# A minibinder interface on a DUF192 domain-containing protein

A tyrosine that sits beside a phenylalanine on a short helix is the most distinctive residue of this site on a DUF192 domain-containing protein from Betaproteobacteria. Nearby loops add histidines, serines and further aromatic side chains. All structures and outcomes here are computer predictions, with binding judged by a model's score for the interface rather than by experiment.

Target sequence: MTSKANTIIHDSTGQALVTKLRHADSYFTRLRGLIGSPPLALQEGILISPCKQVHTHFMKYSIDVVFLDKHLTVINKIEAMPPWRVSSYVAVARYVLELPAYTAQDLEPADQLRLETR

Starting binder, 79 residues: QSLRELVEKVIKKLNEKGIKLDAEDFDFDEEEDEFEELLKEIRKIDSSEEGIEILAIRYLAVKLDDNPEFQKAIEFLLQ

Predicted starting complex, target first:
């Protein structure tokens, strides 16, 4: 039984973007997402896989949304996505990383992320 | 209301818009308990018929994450 990664690193800076990573990679965890959870604290995030589109219905707070390809390269982002919205479909995405609002400011398309276990 | 009944209503709307889905392609029995748990939580937030329909749409979004025709319709349905 292998532990899932808990840390996401922004390659170019070496900085940890997330140190308390949740994984939504089953039917139920993908269905739930962050519904019913308190707001993400700094260093928290949820990685949803597979995922190409998100919506924030039933949420009570804004989040940053980062679309990632199968190599964890940033495709694009939505900063401070408000509740009760739906994103566009991002065909090349394989993951979505959801973060506290305004924590993805330094991420740009083509930036590389990587997963670690700490 | 069962997961099948809720999803069948959404499938009907999608079929009317030309997005062909068949309820028989889904195993609702296997997924019912977990859906019911989330439905209970969502009813605390929004118990309207529209809110419940949105949850059924979210179920389909999870099951059909790789379906482009569904994506064209989902943005419309969730606005």
């Amino acid at each position: 039984m292998t532990s899932k990664a808990n840390t996401i690193i922004h390659d170019s800076t070496g900085q940890a973007l997330v140190t308390k990573l949740r994984h939504a990679d089953s039917y139920f965890t993908r269905l739930r997402g962050l519904i019913g959870s308190p707001p993400l604290a700094l260093q928290e995030g949820i990685l949803i896989s597979p995922c190409k589109q998100v919506h924030t219905h039933f949420m009570k707070y804004s989040i940053d949304v980062v679309f990632l390809d199968k190599h964890l390269t940033v495709i694009n982002k939505i900063e401070a996505m408000p509740p009760w919205r739906v994103s566009s479909y991002v065909a090349v995405a394989r993951y979505v990383l959801e973060l506290p609002a305004y924590t993805a400011q330094d991420l740009e398309p083509a930036d590389q992320l990587r997963l670690e276990t700490r | 209301q069962s997961l099948r009944e809720l999803v069948e209503k959404v499938i009907k709307k999608l079929n009317e818009k030309g997005i062909k889905l068949d309820a028989e392609d889904f195993d609702f029995d296997e997924e019912e308990d977990e859906f019911e748990e989330l439905l209970k939580e969502i009813r605390k937030i929004d118990s309207s018929e529209e809110g419940i329909e949105i949850l059924a749409i979210r179920y389909l979004a999870v099951k059909l994450d790789d379906n482009p025709e569904f994506q064209k319709a989902i943005e419309f349905l969730l606005q």

In the starting model, binder helix 2 and the preceding loop lay along target Y27, F28, L31, R32 and I35. Helix 3 reached target R30, L31, H55, H57 and F58, and helix 4 extended toward V86 and Y89. Each design was made from the best design so far and compared with it. All mutations are in the binder.

## Helix 2 and the flanks of the site

F35V/E75K scored far below the starting design. Binder F35, in helix 2, had only grazed target Y27 and L31, and valine remained similarly marginal. In helix 4, E75 had lain loosely along the target's V86–Y89 loop, where lysine found no steady contact. Such light contacts do not readily explain so large a drop.

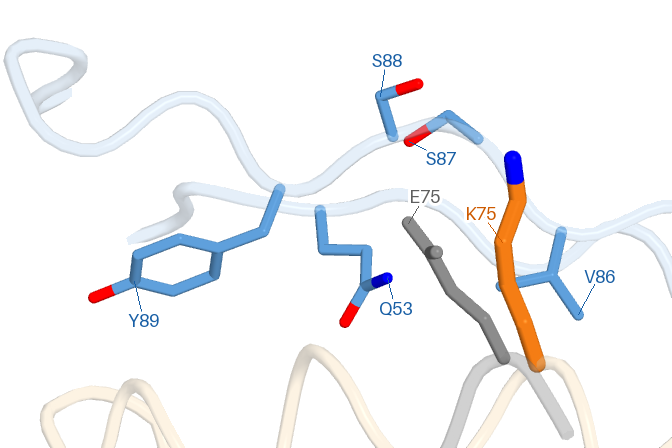
E75K near target Q53 and V86–Y89, with the old side chain in gray, the new one in orange and target residues in blue. Here and below, any dashes link polar atoms that lie close in one sampled model; a bond that most other predictions lack is treated as absent in the text.

F35L/I45V/D65E/N67H also ranked far lower than the start, and the model could not place it reliably. Of the replaced residues, only loop residue D65 had made substantial contacts, pairing with target R30 and resting against P50. F35, I45 and N67 had been peripheral. Without a dependable structure, the cause remained open.

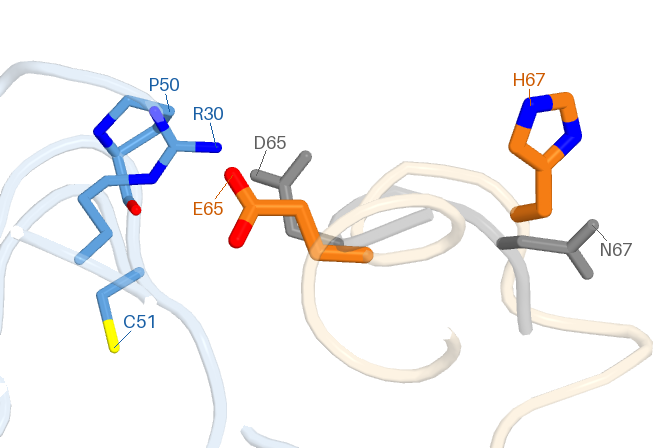
D65E and N67H near target R30, P50 and C51.

I42V/P68E scored above the start and became the best design so far. In helix 2, the smaller valine kept contact with target F58 but gave up I35. In helix 4, P68 had made no steady contact, whereas glutamate lay against target Y89, as binder K72 now did. Better coverage of that ring may have outweighed the loss of binder L78's hydrogen bond to target H57, although neither mutation was tested alone.

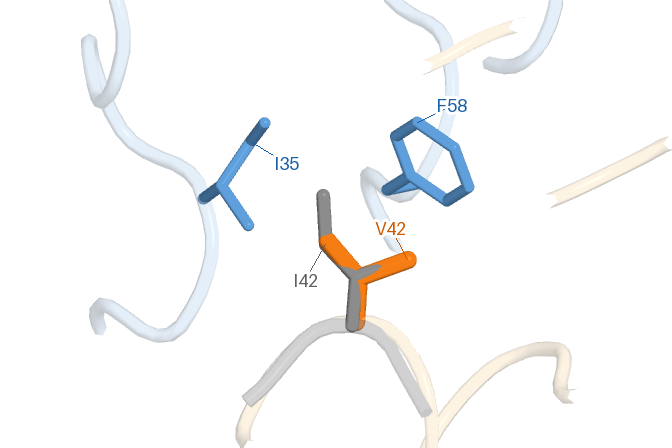
I42V beside target I35 and F58.

## Helix 3 and the adjoining loop

L55Y/K63M ranked higher still and was carried forward. Binder L55 had touched target F58, and the larger tyrosine reached both F58 and L31, plausibly filling the nonpolar space between them. Methionine at 63 kept lysine's contact with target Y27 without the charge. Binder E31 also gained hydrogen bonds to target S26 and the backbone of Y27 and F28, so the benefit may have extended beyond the mutated positions.

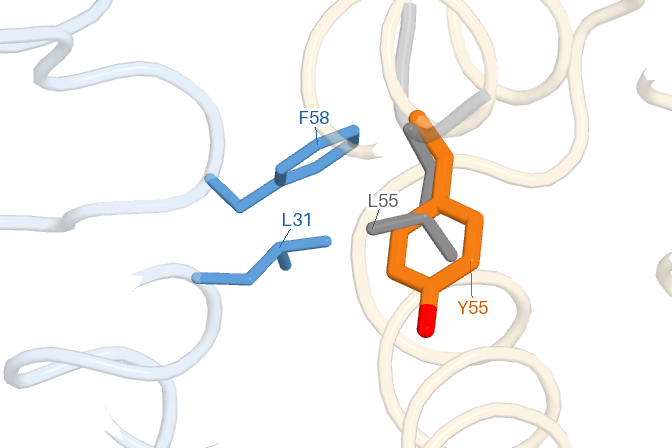
L55Y with target L31 and F58.

A61M/V62T was inferior by the score to the best design so far. Methionine at 61 made fuller contact with target H55 than alanine had. Threonine retained valine's contacts with target Y27, R30 and L31, but the backbone hydrogen bond to R30 disappeared, along with the hydrogen bonds of binder E31. These losses may have outweighed the added packing.

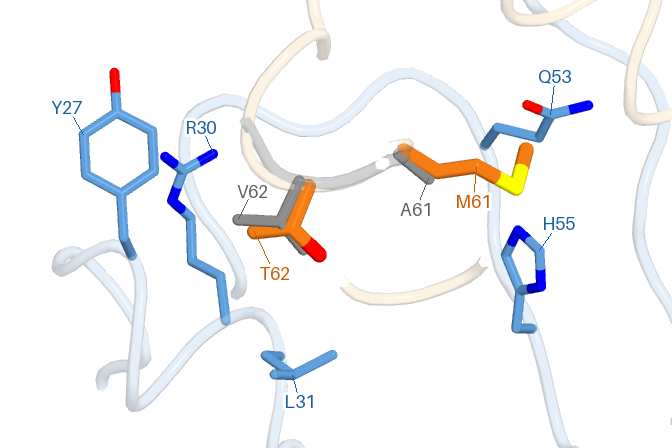
V62T and A61M among target Y27, R30, L31, Q53 and H55.

D65F/I74S scored about level with the best design so far and was not kept. Phenylalanine exchanged the salt bridge to target R30 for packing against P50, C51 and K52. In helix 4, serine formed a hydrogen bond to target Q53, which isoleucine had only brushed. Either the salt bridge contributed little or the new contacts compensated for it.

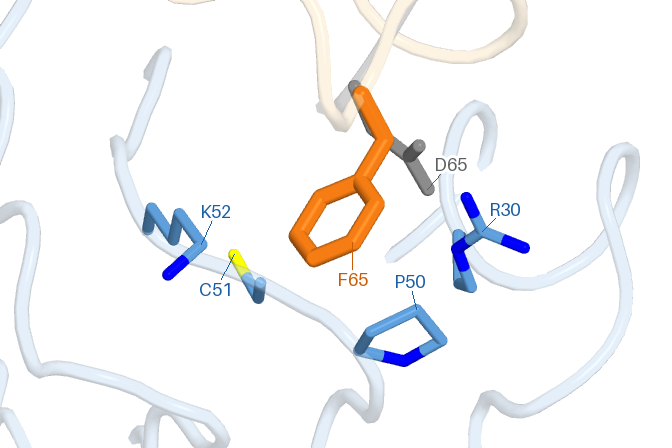
D65F near target R30, P50, C51 and K52.

R58N/I74H ranked worse. From helix 3, binder R58 had hydrogen-bonded to the backbone of target L31 and H57, linking two segments of the site. The shorter asparagine bonded to H55 and H57 but no longer to L31, suggesting that arginine's reach mattered. Histidine at 74 added a hydrogen bond to target Q53 and contact with V86, yet the pair still fell short.

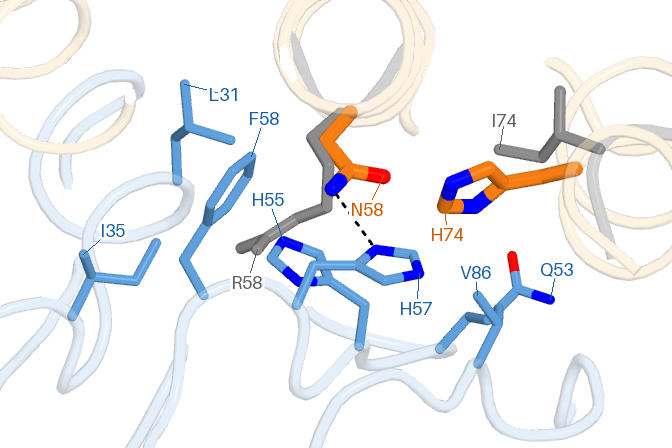
R58N and I74H with target L31, Q53, H55, H57 and V86.

M63F/D65Q left the ranking essentially unchanged and was set aside. Phenylalanine met target Y27 as methionine had, while glutamine at 65 touched target C51 instead of pairing with R30. This again suggested that the salt bridge was dispensable.

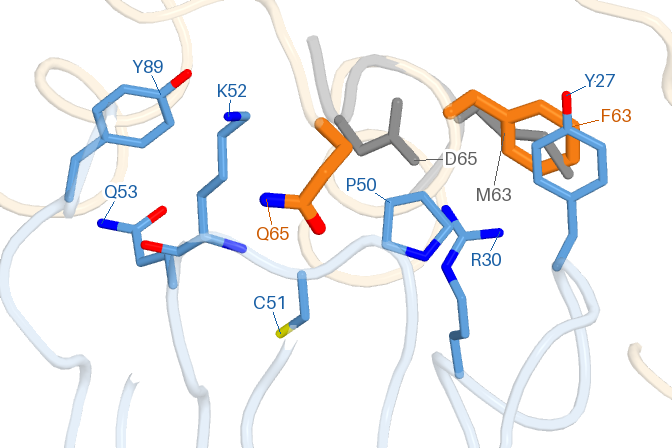
D65Q and M63F near target Y27, R30, P50, C51 and K52.

E30Q/V62W was expected to be a much weaker binder than the best design so far. Glutamine preserved the contact between binder loop position 30 and target Y27. Tryptophan at 62 extended to target I48 and C51, but lost Y27 and the backbone hydrogen bond to R30. Hydrogen bonds from binder E31, R58 and Q71 were lost too, suggesting that the bulky ring disturbed the fit well beyond its own position.

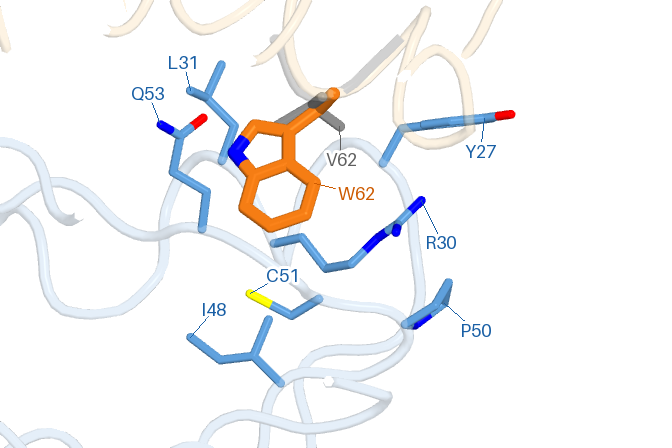
V62W among target Y27, R30, L31, I48 and C51.

## The target's histidine loop and its surroundings

E41D/G51E scored far lower and yielded no reliable model of the complex. Binder E41, in helix 2, had been only lightly in contact with target G36, as had G51, in helix 3, with target F58. A charged side chain in place of glycine might have crowded that ring, but no structure was available to show it.

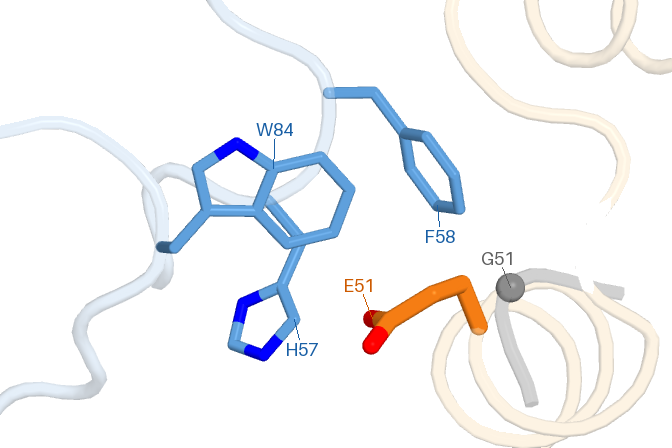
G51E near target H57, F58 and W84.

E31N/Y55L/R58S/E75Q ranked below the best design so far. Asparagine lost the hydrogen bonds of E31 to target S26–F28, and leucine at 55 no longer reached target L31. Serine at 58 bonded to target H55 instead of the L31 and H57 backbone. Glutamine at 75 stayed against the target loop but lacked the hydrogen bonds that E75 had by now formed to S88 and the Y89 backbone. Any of these losses could have contributed.

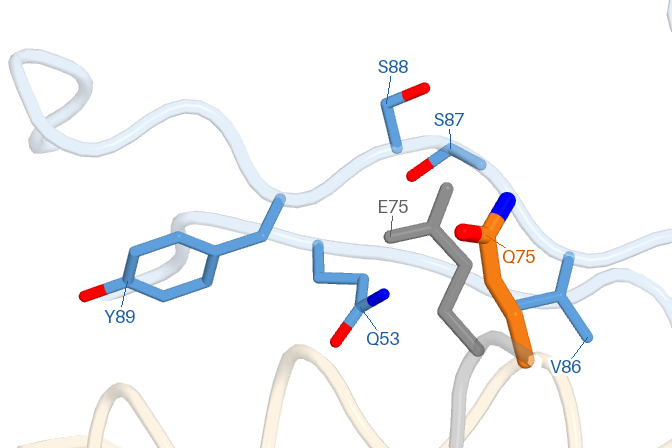
E75Q beside target Q53 and V86–Y89.

G51K/R58Q likewise scored lower. Lysine at 51 found room against target F58 and W84, so a side chain could be accommodated there. Glutamine at 58 bonded to target H55 but, like asparagine and serine, missed the L31 backbone. Binder E31 also lost its hydrogen bonds. The result fitted a preference for arginine at 58, without isolating it.

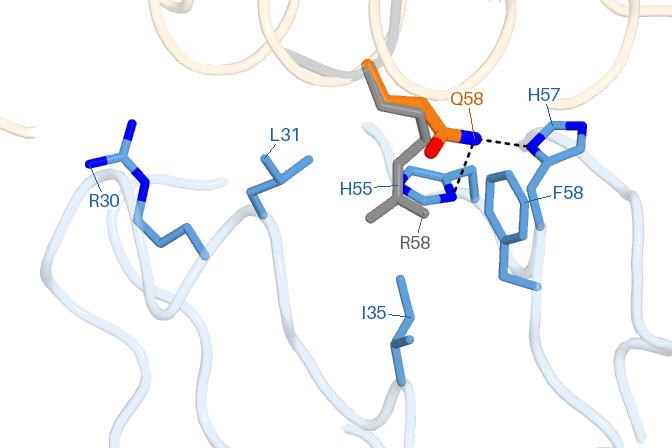
R58Q with target L31, H55, H57 and F58.

## Helix 4 and the loops it faces

E16K/E34K/D65P/Q71H was superior by the score and replaced the best design so far. Position 16, in helix 1, had no steady target contact with either residue, and K34 lay against target F28 as E34 had. Proline at 65 traded the R30 salt bridge for contact with target P50, while neighboring binder D66 regained a salt bridge with target K52. Histidine at 71 kept the backbone hydrogen bond to target Q53 and the contact with Y89, and added packing and further hydrogen bonding with Q53. The changes around 65 and 71 offered a plausible explanation, though the credit could not be divided.

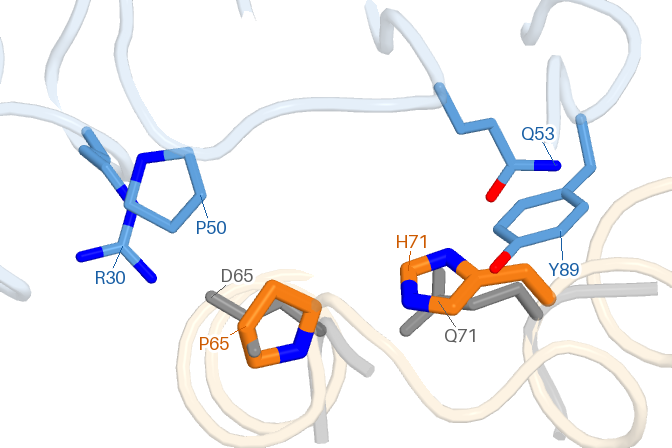
Q71H and D65P with target R30, P50, Q53 and Y89.

V62L/E75D ranked far worse than this new best design so far. Leucine touched target Y27 as well as R30 and L31 but, like threonine and tryptophan, lost the backbone hydrogen bond to R30. Aspartate at 75 bonded to target Q53 and abandoned the contacts with S87, S88 and Y89. It carries the same charge as glutamate, which suggested that length also mattered at that position.

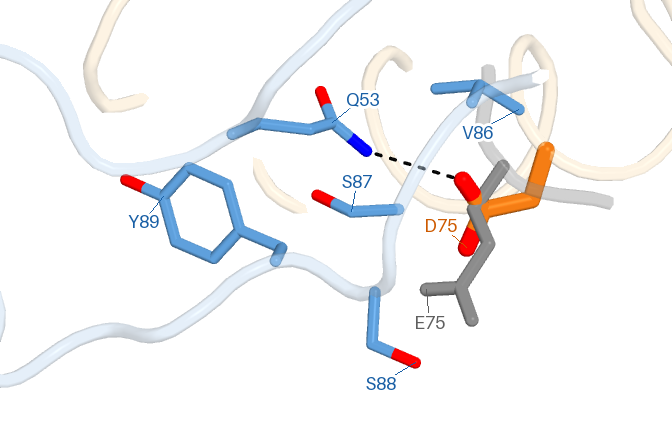
E75D near target Q53 and V86–Y89.

K34S/F35M/R58P/H71E was far inferior by the score, with no trustworthy placement on the target. It replaced the binder residues that had met target F28 (K34), Y27, F28 and L31 (F35), and Q53 and Y89 (H71). Proline at 58 could not supply arginine's hydrogen bonds and may also have distorted helix 3.

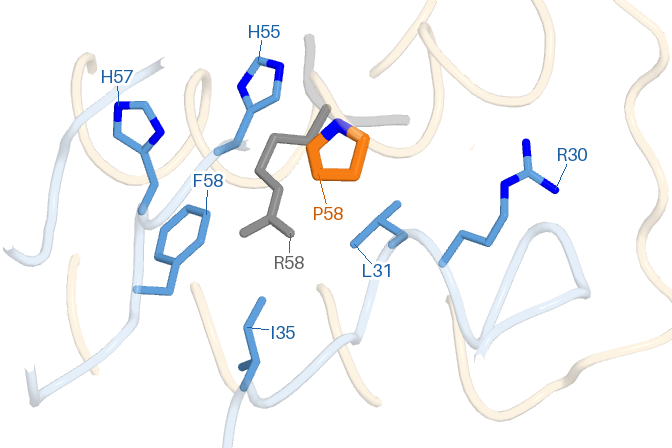
R58P, laid onto the earlier design's pose, near target L31, H55, H57 and F58.

K34E/Y55L/H71Q/E75K scored below the best design so far. Glutamate at 34 still met target F28, but leucine at 55 again lost target L31, and glutamine at 71 gave up the added interactions with target Q53. Lysine at 75 bonded to the backbone of target V86 instead of S88 and Y89. The result was consistent with roles for binder Y55, H71 and E75.

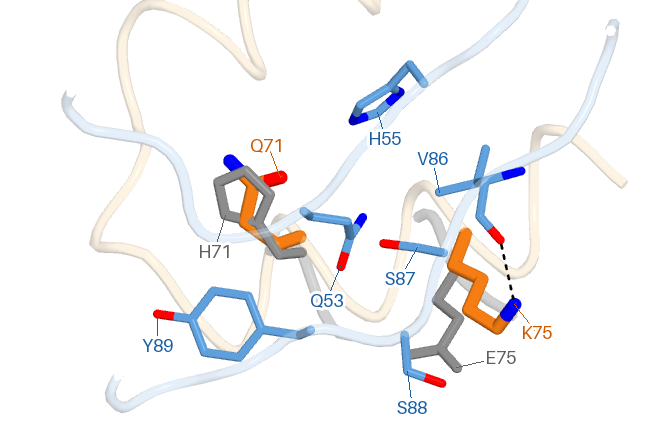
E75K and H71Q with target Q53, H55 and V86–Y89.

## The interface as a whole

The best design overall combined I42V/P68E, L55Y/K63M and E16K/E34K/D65P/Q71H. It ranked far above the start, and its interface was predicted with confidence.

Final binder: QSLRELVEKVIKKLNKKGIKLDAEDFDFDEEEDKFEELLKEVRKIDSSEEGIEIYAIRYLAVMLPDNEEFHKAIEFLLQ

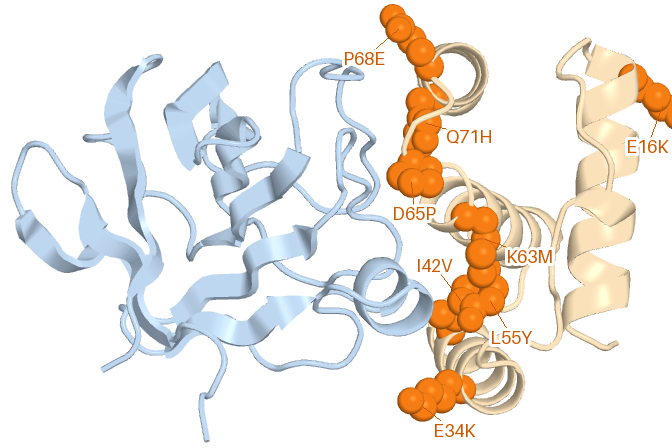
The final complex, with the target in pale blue, the binder in pale orange and side chains that differ from the start as orange spheres.

Because mutations were always made in groups, the preferences of individual positions are inferred. At the center, the predictions favor a long hydrogen-bond donor, binder R58, that reaches the backbone of both target L31 and H57. They also favor compact, nonpolar V62 against target R30 and L31. Around these, they favor aromatic cover from binder F35 over target Y27, F28 and L31, and from Y55 over L31 and F58. On helix 4, they favor H71 at target Q53 and E75 at S88 and the Y89 backbone, with E68 and K72 against the Y89 ring.

Binder position 63 appeared to accept methionine or phenylalanine against target Y27, and position 65 did not seem to need a salt bridge. The predictions argue against shorter residues or proline at binder position 58, polar or larger residues at 62, nonaromatic residues at 35, and any shortening, neutralizing or charge reversal of E75.